# An antibody Fv against an SH3b domain-containing protein

The starting design is an antibody Fv that sits mainly on the loops of its target, an SH3b domain-containing protein.

Target: MGADEQTIEPPAERAAEAPEAATTTAGATTAAAATASLHKYPIAPGYRVNVRSGPGTSYRIVRTLPLGMKVPIYCQKPGERVTGPYGTSNLWCNIANGQFISDTYVYTGSDGYVAPRCD

Starting Fv: VH: QVQLVQSGAEVKKPGSSVKVSCKASGYTFTDSYISWVRQAPGQGLEYLGIIDPEYGLTNYNEKFKGRVTITADKSTSTAYMELSSLRSEDTAVYYCARDGDWDEEDYGDFNVWGQGTMVTVSS VL: DVVMTQSPLSLPVTLGQPASISCRSSQSLLLDGVDGPLYWFQQRPGQSPRRLIYEVSKRASGVPDRFSGSGSGTDFTLKISRVEAEDVGVYYCMQELQNPATFGQGTKLEIK

Co-folded model of the target and the binder:
């Protein structure tokens, strides 16, 4: 279903998952701090995420992130609808020049924008 | 500069505990993870575990689960590793390392290491 | 756990000559056709480890271009095109595909 989701045996505990506590705090704090310095958001525990050259799975895979990565979100824009660990969304996160991941793999505490819209 | 500065060497008796500190500076402490790795004299590297300082979430190498506790104090930008029920084979240099930090040109995984803390367990 | 096996464990090299260190993983590090998190570290005598290579073949900042990484799947190699005196130390590969992260046994490089 999520074309950028890679199914591998999840590490026993590296996911650094505080299950429910992690989901309630990070997004709000990060949105407030966007102008001073970019907060880094955790990638969903246990998932390897492909980074695409644009906001969709038809774009070239640029790299695959290791487990236990926190990434910045410079801007967000609509693209291909993807289903991932945090739900279904067409929102994509720009984490570097020409590098995008689906919002459904990034814990932001929100299904909406937490960074400026790209462009 | 990005630095991880660890507490000083310790000599411990078997059955006791040790708590090693790792103070971070030069970056936003909650933007990355802190991993802990040890090295027995003349031996290779062994991973102990990791903490997300933002939420206090941890993951441990199963080999040490039950004896290792990793914590973080956001107010002092300091991570801690405590190893209990010490044995002579726990004699090692203990390292903290910054992990999981994003960089557009170079990943931040294990790119900054503390200077190491020698823990000697002897009777 | 993913077992990382290095060869050789001891590597005496003449100054100016190439060196090659092998690392084999017990499980494939491929993820959707792309190799995942395979690292090489250098530990000089008396020092903390230093990251040399990440993502199989990418040199970390400040690492000389005489160091190169290659490989795929289960077989990975670190090469030093011309060994210099400051290259003395122990070299470790590491995987971060599965928890726990695991290191190879280390390869001690010495000048003979």
């Amino acid at each position: 279903m999520g074309a950028d989701e890679q199914t591998i045996e999840p590490p026993a505990e590296r996911a650094a998952e505080a299950p429910e506590a992690a989901t309630t705090t990070a997004g709000a704090t990060t949105a407030a701090a966007a102008t001073a310095s970019l907060h880094k958001y955790p990638i969903a525990p246990g998932y390897r995420v492909n980074v695409r050259s644009g906001p969709g799975t038809s774009y070239r895979i640029v790299r695959t992130l290791p487990l236990g990565m926190k990434v910045p979100i410079y801007c967000q824009k609509p693209g291909e609808r993807v289903t991932g660990p945090y739900g279904t969304s067409n929102l994509w996160c720009n984490i570097a020049n020409g590098q995008f991941i689906s919002d459904t793999y990034v814990y932001t505490g929100s299904d909406g924008y937490v960074a400026p819209r790209c462009d | 500069q990005v630095q991880l500065v660890q507490s000083g060497a310790e000599v411990k008796k078997p059955g006791s505990s040790v708590k090693v500190s790792c103070k971070a500076s030069g970056y936003t402490f909650t933007d990355s993870y802190i991993s802990w790795v040890r090295q027995a004299p003349g031996q290779g590297l062994e991973y102990l575990g990791i903490i997300d300082p933002e939420y206090g979430l941890t993951n441990y190498n199963e080999k040490f689960k039950g004896r290792v506790t990793i914590t973080a104090d956001k107010s002092t930008s300091t991570a801690y590793m405590e190893l209990s029920s010490l044995r002579s084979e726990d004699t090692a240099v203990y390292y903290c390392a910054r992990d999981g930090d994003w960089d557009e040109e170079d990943y931040g995984d294990f790119n900054v290491w503390g200077q190491g803390t020698m823990v000697t367990v002897s009777s | 756990d993913v077992v990382m096996t290095q060869s050789p464990l001891s590597l005496p090299v003449t100054l100016g000559q190439p060196a090659s260190i092998s690392c084999r993983s017990s499980q494939s590090l491929l993820l959707d056709g792309v190799d995942g998190p395979l690292y090489w570290f250098q530990q000089r005598p008396g020092q903390s480890p230093r990251r040399l290579i990440y993502e199989v073949s990418k040199r970390a900042s400040g690492v000389p271009d005489r160091f190169s990484g290659s490989g795929s799947g289960t077989d990975f190699t670190l090469k030093i095109s011309r060994v210099e005196a400051e290259d003395v130390g122990v070299y470790y590969c590491m995987q971060e595909l599965q928890n726990p992260a695991t290191f190879g046994q280390g390869t001690k490089l010495e000048i003979k």

H: and L: mark the binder's heavy and light chains, unprefixed residues are the target's, and numbering is sequential along each chain. H:W102 lies against a largely hydrophobic patch including M69, V71, P72 and I95. H:D52 and H:E54 form salt bridges with K70, while the light chain reaches R48, N50 and I61. All structures and binding outcomes here are computed predictions, not measurements.

Each variant is built on, and compared with, the parent sequence, meaning the best design so far.

## Contacts around N50, P42 and R63

L:D32 hydrogen-bonds to N50. Is the binder weaker or stronger with L:D32H?

Prediction: Weaker. The variant has no reliable pose, so loss of that hydrogen bond is only a possible cause.

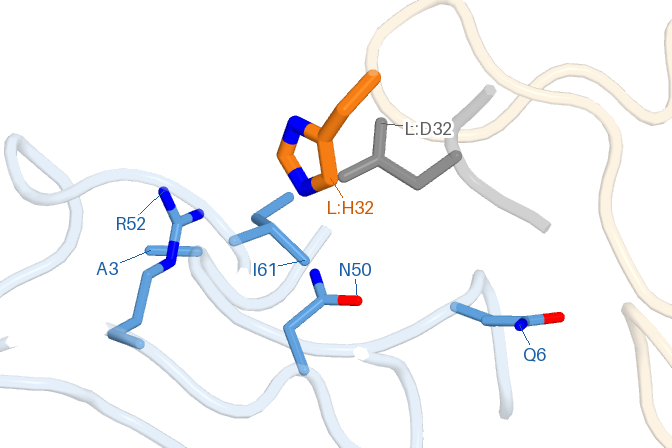
L:D32H near N50, R52 and I61, with the old side chain gray, the new one orange and target residues blue. Dashes in these pictures mark polar contacts in a single prediction; the discussion ignores those that don't recur across predictions.

H:Y55 rests against P42 and Y107. True or false: with H:Y55V, the Fv no longer binds as well as the parent sequence?

Prediction: True, it binds less well. Its placement is uncertain, but valine may be too short to replace the ring's packing.

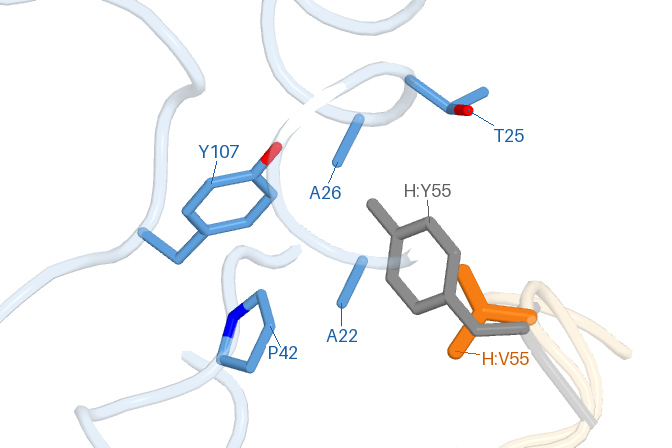
H:Y55V overlaid on the earlier pose, near P42 and Y107.

H:G100 shares a backbone hydrogen bond with K70, H:D101 pairs with K40, L:D32 bonds to N50, and H:L57 has no lasting contact. Should H:L57I+H:G100Y+H:D101S+L:D32S keep, gain or lose binding?

Prediction: Likely to lose binding. No dependable pose emerges, and no single substitution can be blamed.

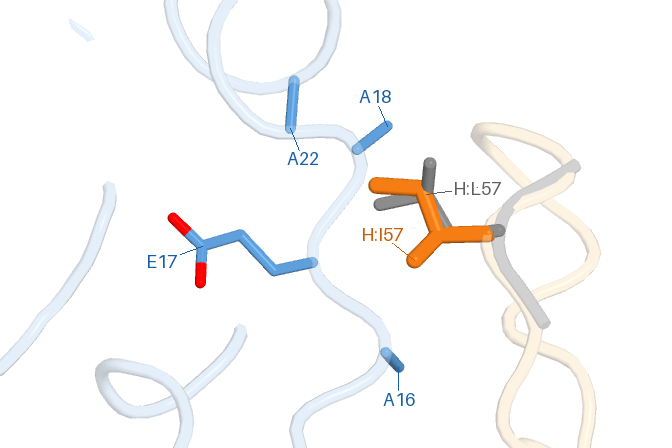
H:L57I overlaid on the earlier pose, near A16, E17 and A18.

L:K58 lies close to R63, another positive charge. What happens to binding with L:K58D?

Prediction: It likely goes down. The pose is unresolved, and the contacts do not explain why an apparently complementary charge fares worse.

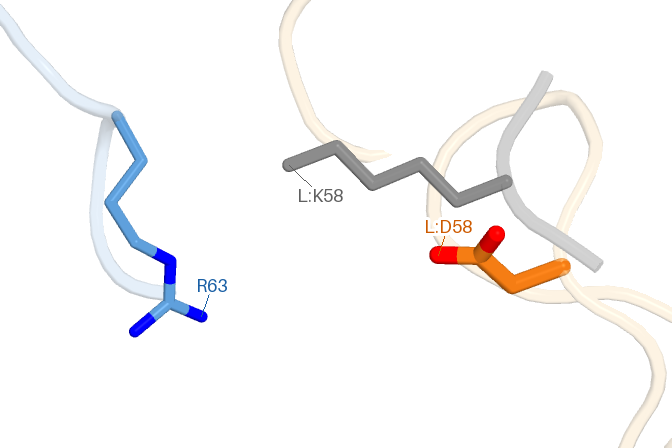
L:K58D beside R63.

## The heavy chain around L67, K40 and P45

H:D109 only grazes P66 and M69. Is the binder weaker or stronger with H:D109M?

Prediction: Far stronger, and this becomes the parent sequence. Methionine packs against L67, whose nonpolar side chain probably suits it better than aspartate. The binder shifts: H:Y33 gains P45 and a hydrogen bond to the I43 backbone, and H:D52 meets P42. H:G100 and H:W102 give up their backbone bonds to K70.

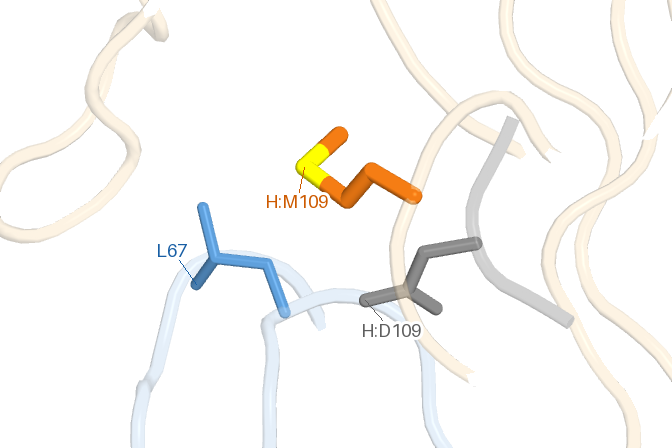
H:D109M beside L67, with the old binder overlaid on the new pose.

H:D101 forms a salt bridge with K40. True or false: with H:D101T, the Fv no longer binds as well?

Prediction: False; it binds about as well, and the parent sequence stays. Threonine makes no lasting contact, while H:L57 picks up R14. The bridge may be dispensable because H:D103 also pairs with K40.

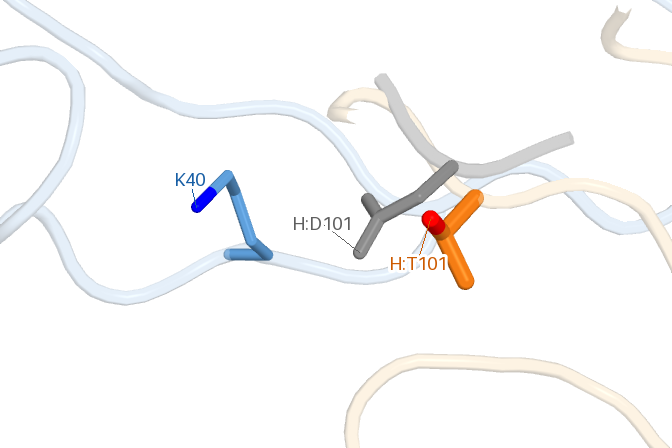
H:D101T beside K40.

H:L57 now lies against P42, P45 and Y107. Is H:L57E expected to keep, gain or lose binding?

Prediction: Likely to lose a great deal. Glutamate only brushes P45, and although H:Y107 gains R63, H:Y33 loses P45 and H:D52 loses P42. A charge probably fits poorly on this surface of proline and tyrosine rings.

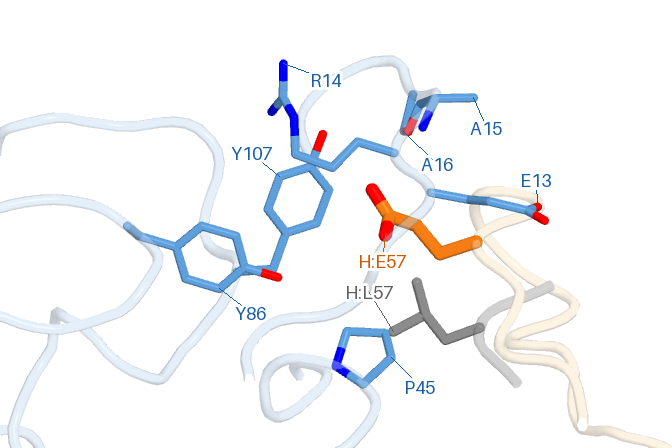
H:L57E near P45, Y86 and Y107.

Weaker or stronger: the binder with H:D101I, which replaces an aspartate paired with K40?

Prediction: Weaker. Isoleucine scarcely reaches M69, the binder moves, and H:D103 loses its K40 bridge too. Losing both bridges may explain the difference from threonine.

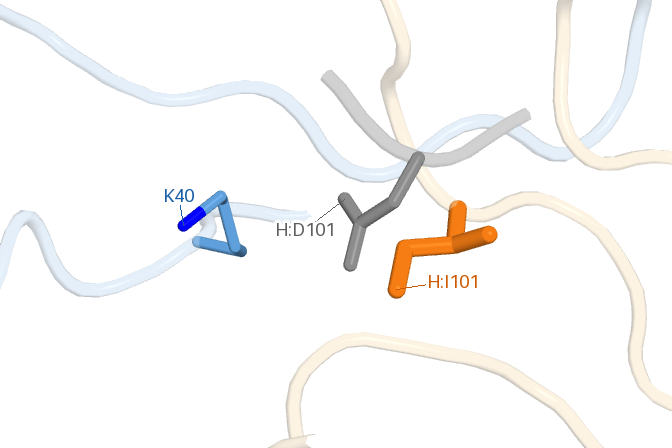
H:D101I beside K40.

## The heavy-chain loops together with CDR-L1

H:G100 grazes M69, H:W102 covers the V71, P72 and I95 patch, H:D103 pairs with K40, and L:P37 touches R48. What happens to binding with H:G100A+H:W102F+H:D103G+L:P37D?

Prediction: It likely falls sharply. The variant cannot be placed reliably. The smaller ring and the missing H:D103 charge are plausible causes, but neither is tested alone.

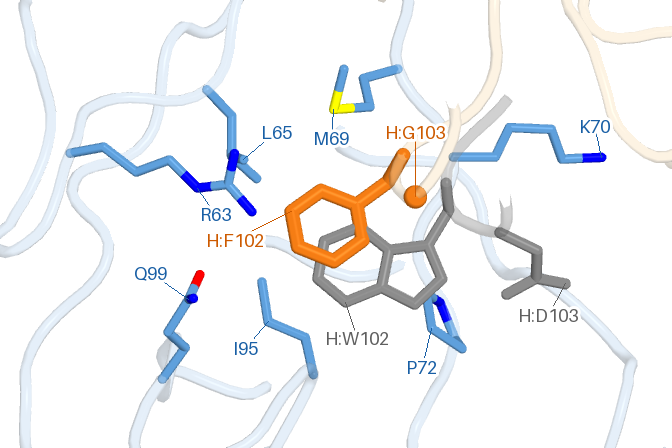
H:W102F+H:D103G near M69, K70, P72 and I95.

H:Y33 contacts P42, P45 and G68 through K70 and bonds to the I43 backbone. H:L57 covers P42, P45 and Y107, while L:V34 and L:G36 have no stable partners. True or false: with H:Y33R+H:L57T+L:V34L+L:G36S, the Fv no longer binds as well?

Prediction: True, it binds far less well. In a shifted pose, H:R33 bonds to the L67 backbone and L:L34 meets I61, R63 and T64, while H:T57 and L:S36 hold no contact. The lost packing around P42 and P45 probably outweighs these gains.

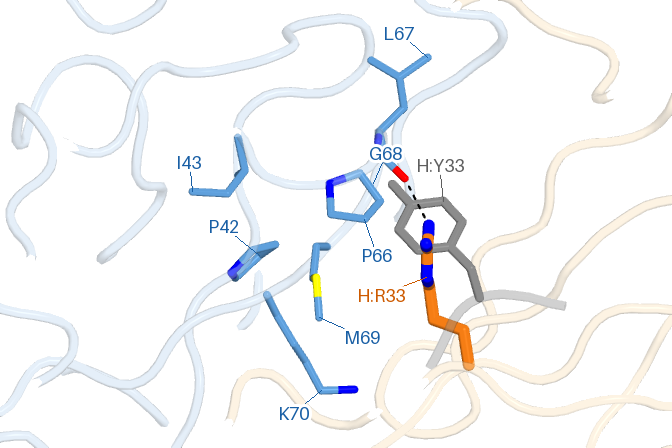
H:Y33R near P42, I43, L67 and G68.

H:N59 sits against P45 and G46, and L:Y39 skims P66. Would H:N59F+L:Y39F keep, gain or lose binding?

Prediction: Likely to lose heavily. H:F59 retains only P45, and L:F39 has no stable contact. H:M109 trades L67 for P66, and L:E96 loses a salt bridge with R48. Either removed polar group may help position the surrounding loops.

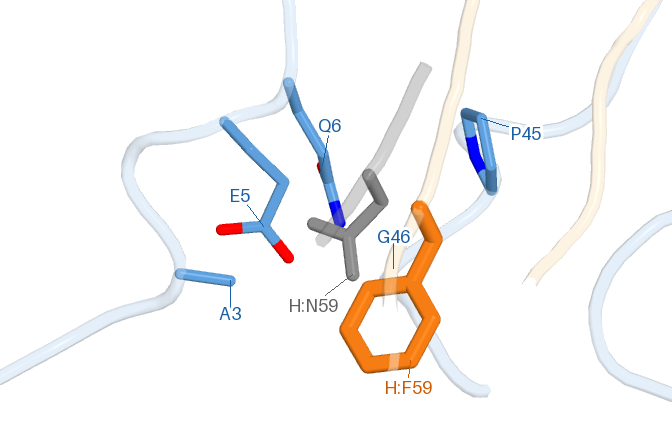
H:N59F near P45 and G46.

## Contacts around R48, R63 and K70

H:E54 engages H39 and K70, and H:Y107 rests on P66 and M69. H:D99 lightly touches L67 and G68, as L:L31 does N50. What happens to binding with H:E54L+H:D99Q+H:Y107D+L:L31E?

Prediction: It likely goes up, and all four enter the parent sequence. H:D107 pairs with R63, L:E31 pairs with R48, and H:Q99 bonds to the L67 backbone. H:L54 only skims H39, K40 and K70. Together, the new polar contacts may outweigh what glutamate supplied there.

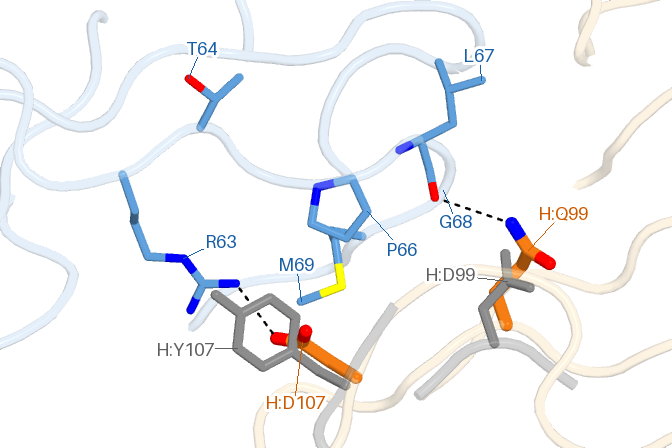
H:Y107D+H:D99Q near R63, P66, L67 and M69.

H:L54 makes only glancing contact with H39, K40 and K70, as does L:D32 with I61. Is the binder weaker or stronger with H:L54E+L:D32Q?

Prediction: Stronger, and both are carried forward. The restored glutamate regains its H39 hydrogen bond and K70 salt bridge, while the longer, neutral L:Q32 packs against I61. Either or both could account for the gain.

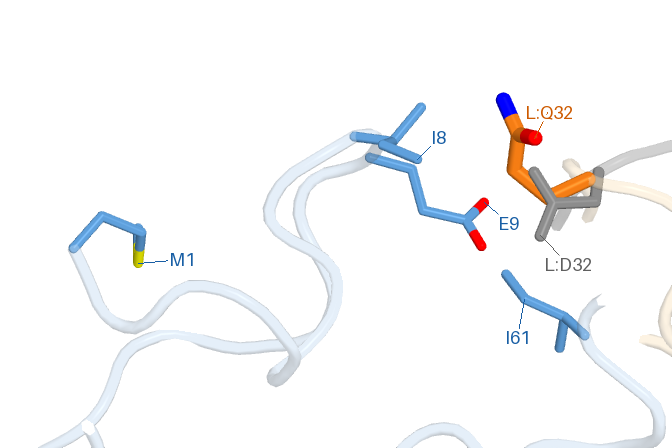
L:D32Q near I8, E9 and I61.

H:E54 bonds to H39 and pairs with K70. True or false: with H:E54R, the Fv no longer binds as well?

Prediction: True, it binds less well. Arginine touches H39 but puts a positive charge beside K70, probably turning attraction into repulsion. L:P37 also loses R48.

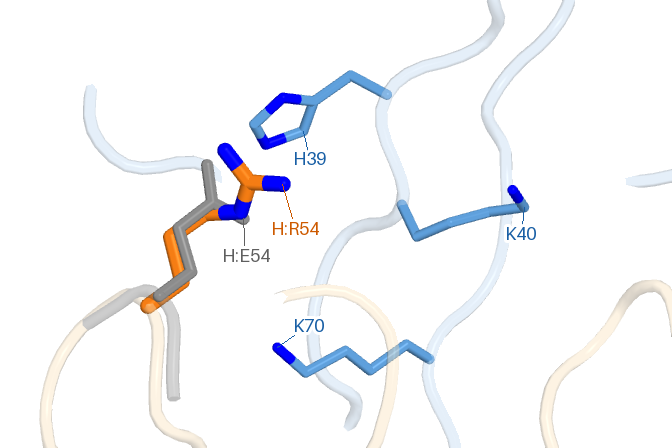
H:E54R near H39, K40 and K70.

## The whole interface

The best design carries H:D99Q+H:Y107D+H:D109M+L:L31E+L:D32Q. Its interface is confidently modelled, and it is predicted to bind far better than the start.

Final Fv: VH: QVQLVQSGAEVKKPGSSVKVSCKASGYTFTDSYISWVRQAPGQGLEYLGIIDPEYGLTNYNEKFKGRVTITADKSTSTAYMELSSLRSEDTAVYYCARQGDWDEEDDGMFNVWGQGTMVTVSS VL: DVVMTQSPLSLPVTLGQPASISCRSSQSLLEQGVDGPLYWFQQRPGQSPRRLIYEVSKRASGVPDRFSGSGSGTDFTLKISRVEAEDVGVYYCMQELQNPATFGQGTKLEIK

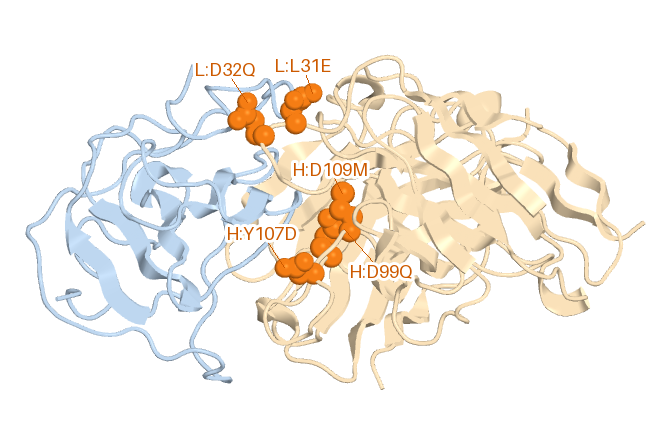
The final complex, with the target pale blue, the binder pale orange and side chains that differ from the start as orange spheres.

The predictions favor nonpolar side chains against the target's nonpolar loop residues, most clearly H:M109 on L67 and H:L57 on P42, P45 and Y107, with aromatic H:Y55 alongside. They also favor keeping the large rings of H:Y33 and H:W102 and the small, polar H:N59, although that evidence comes from combined substitutions.

Around this packing, the favored design meets basic residues with acids: H:D52 and H:E54 at K70, H:D103 at K40, H:D107 at R63 and L:E96 at R48. The predictions argue against an acid at H:57, a positive charge at H:54, a small side chain at H:55, and losing both salt bridges to K40.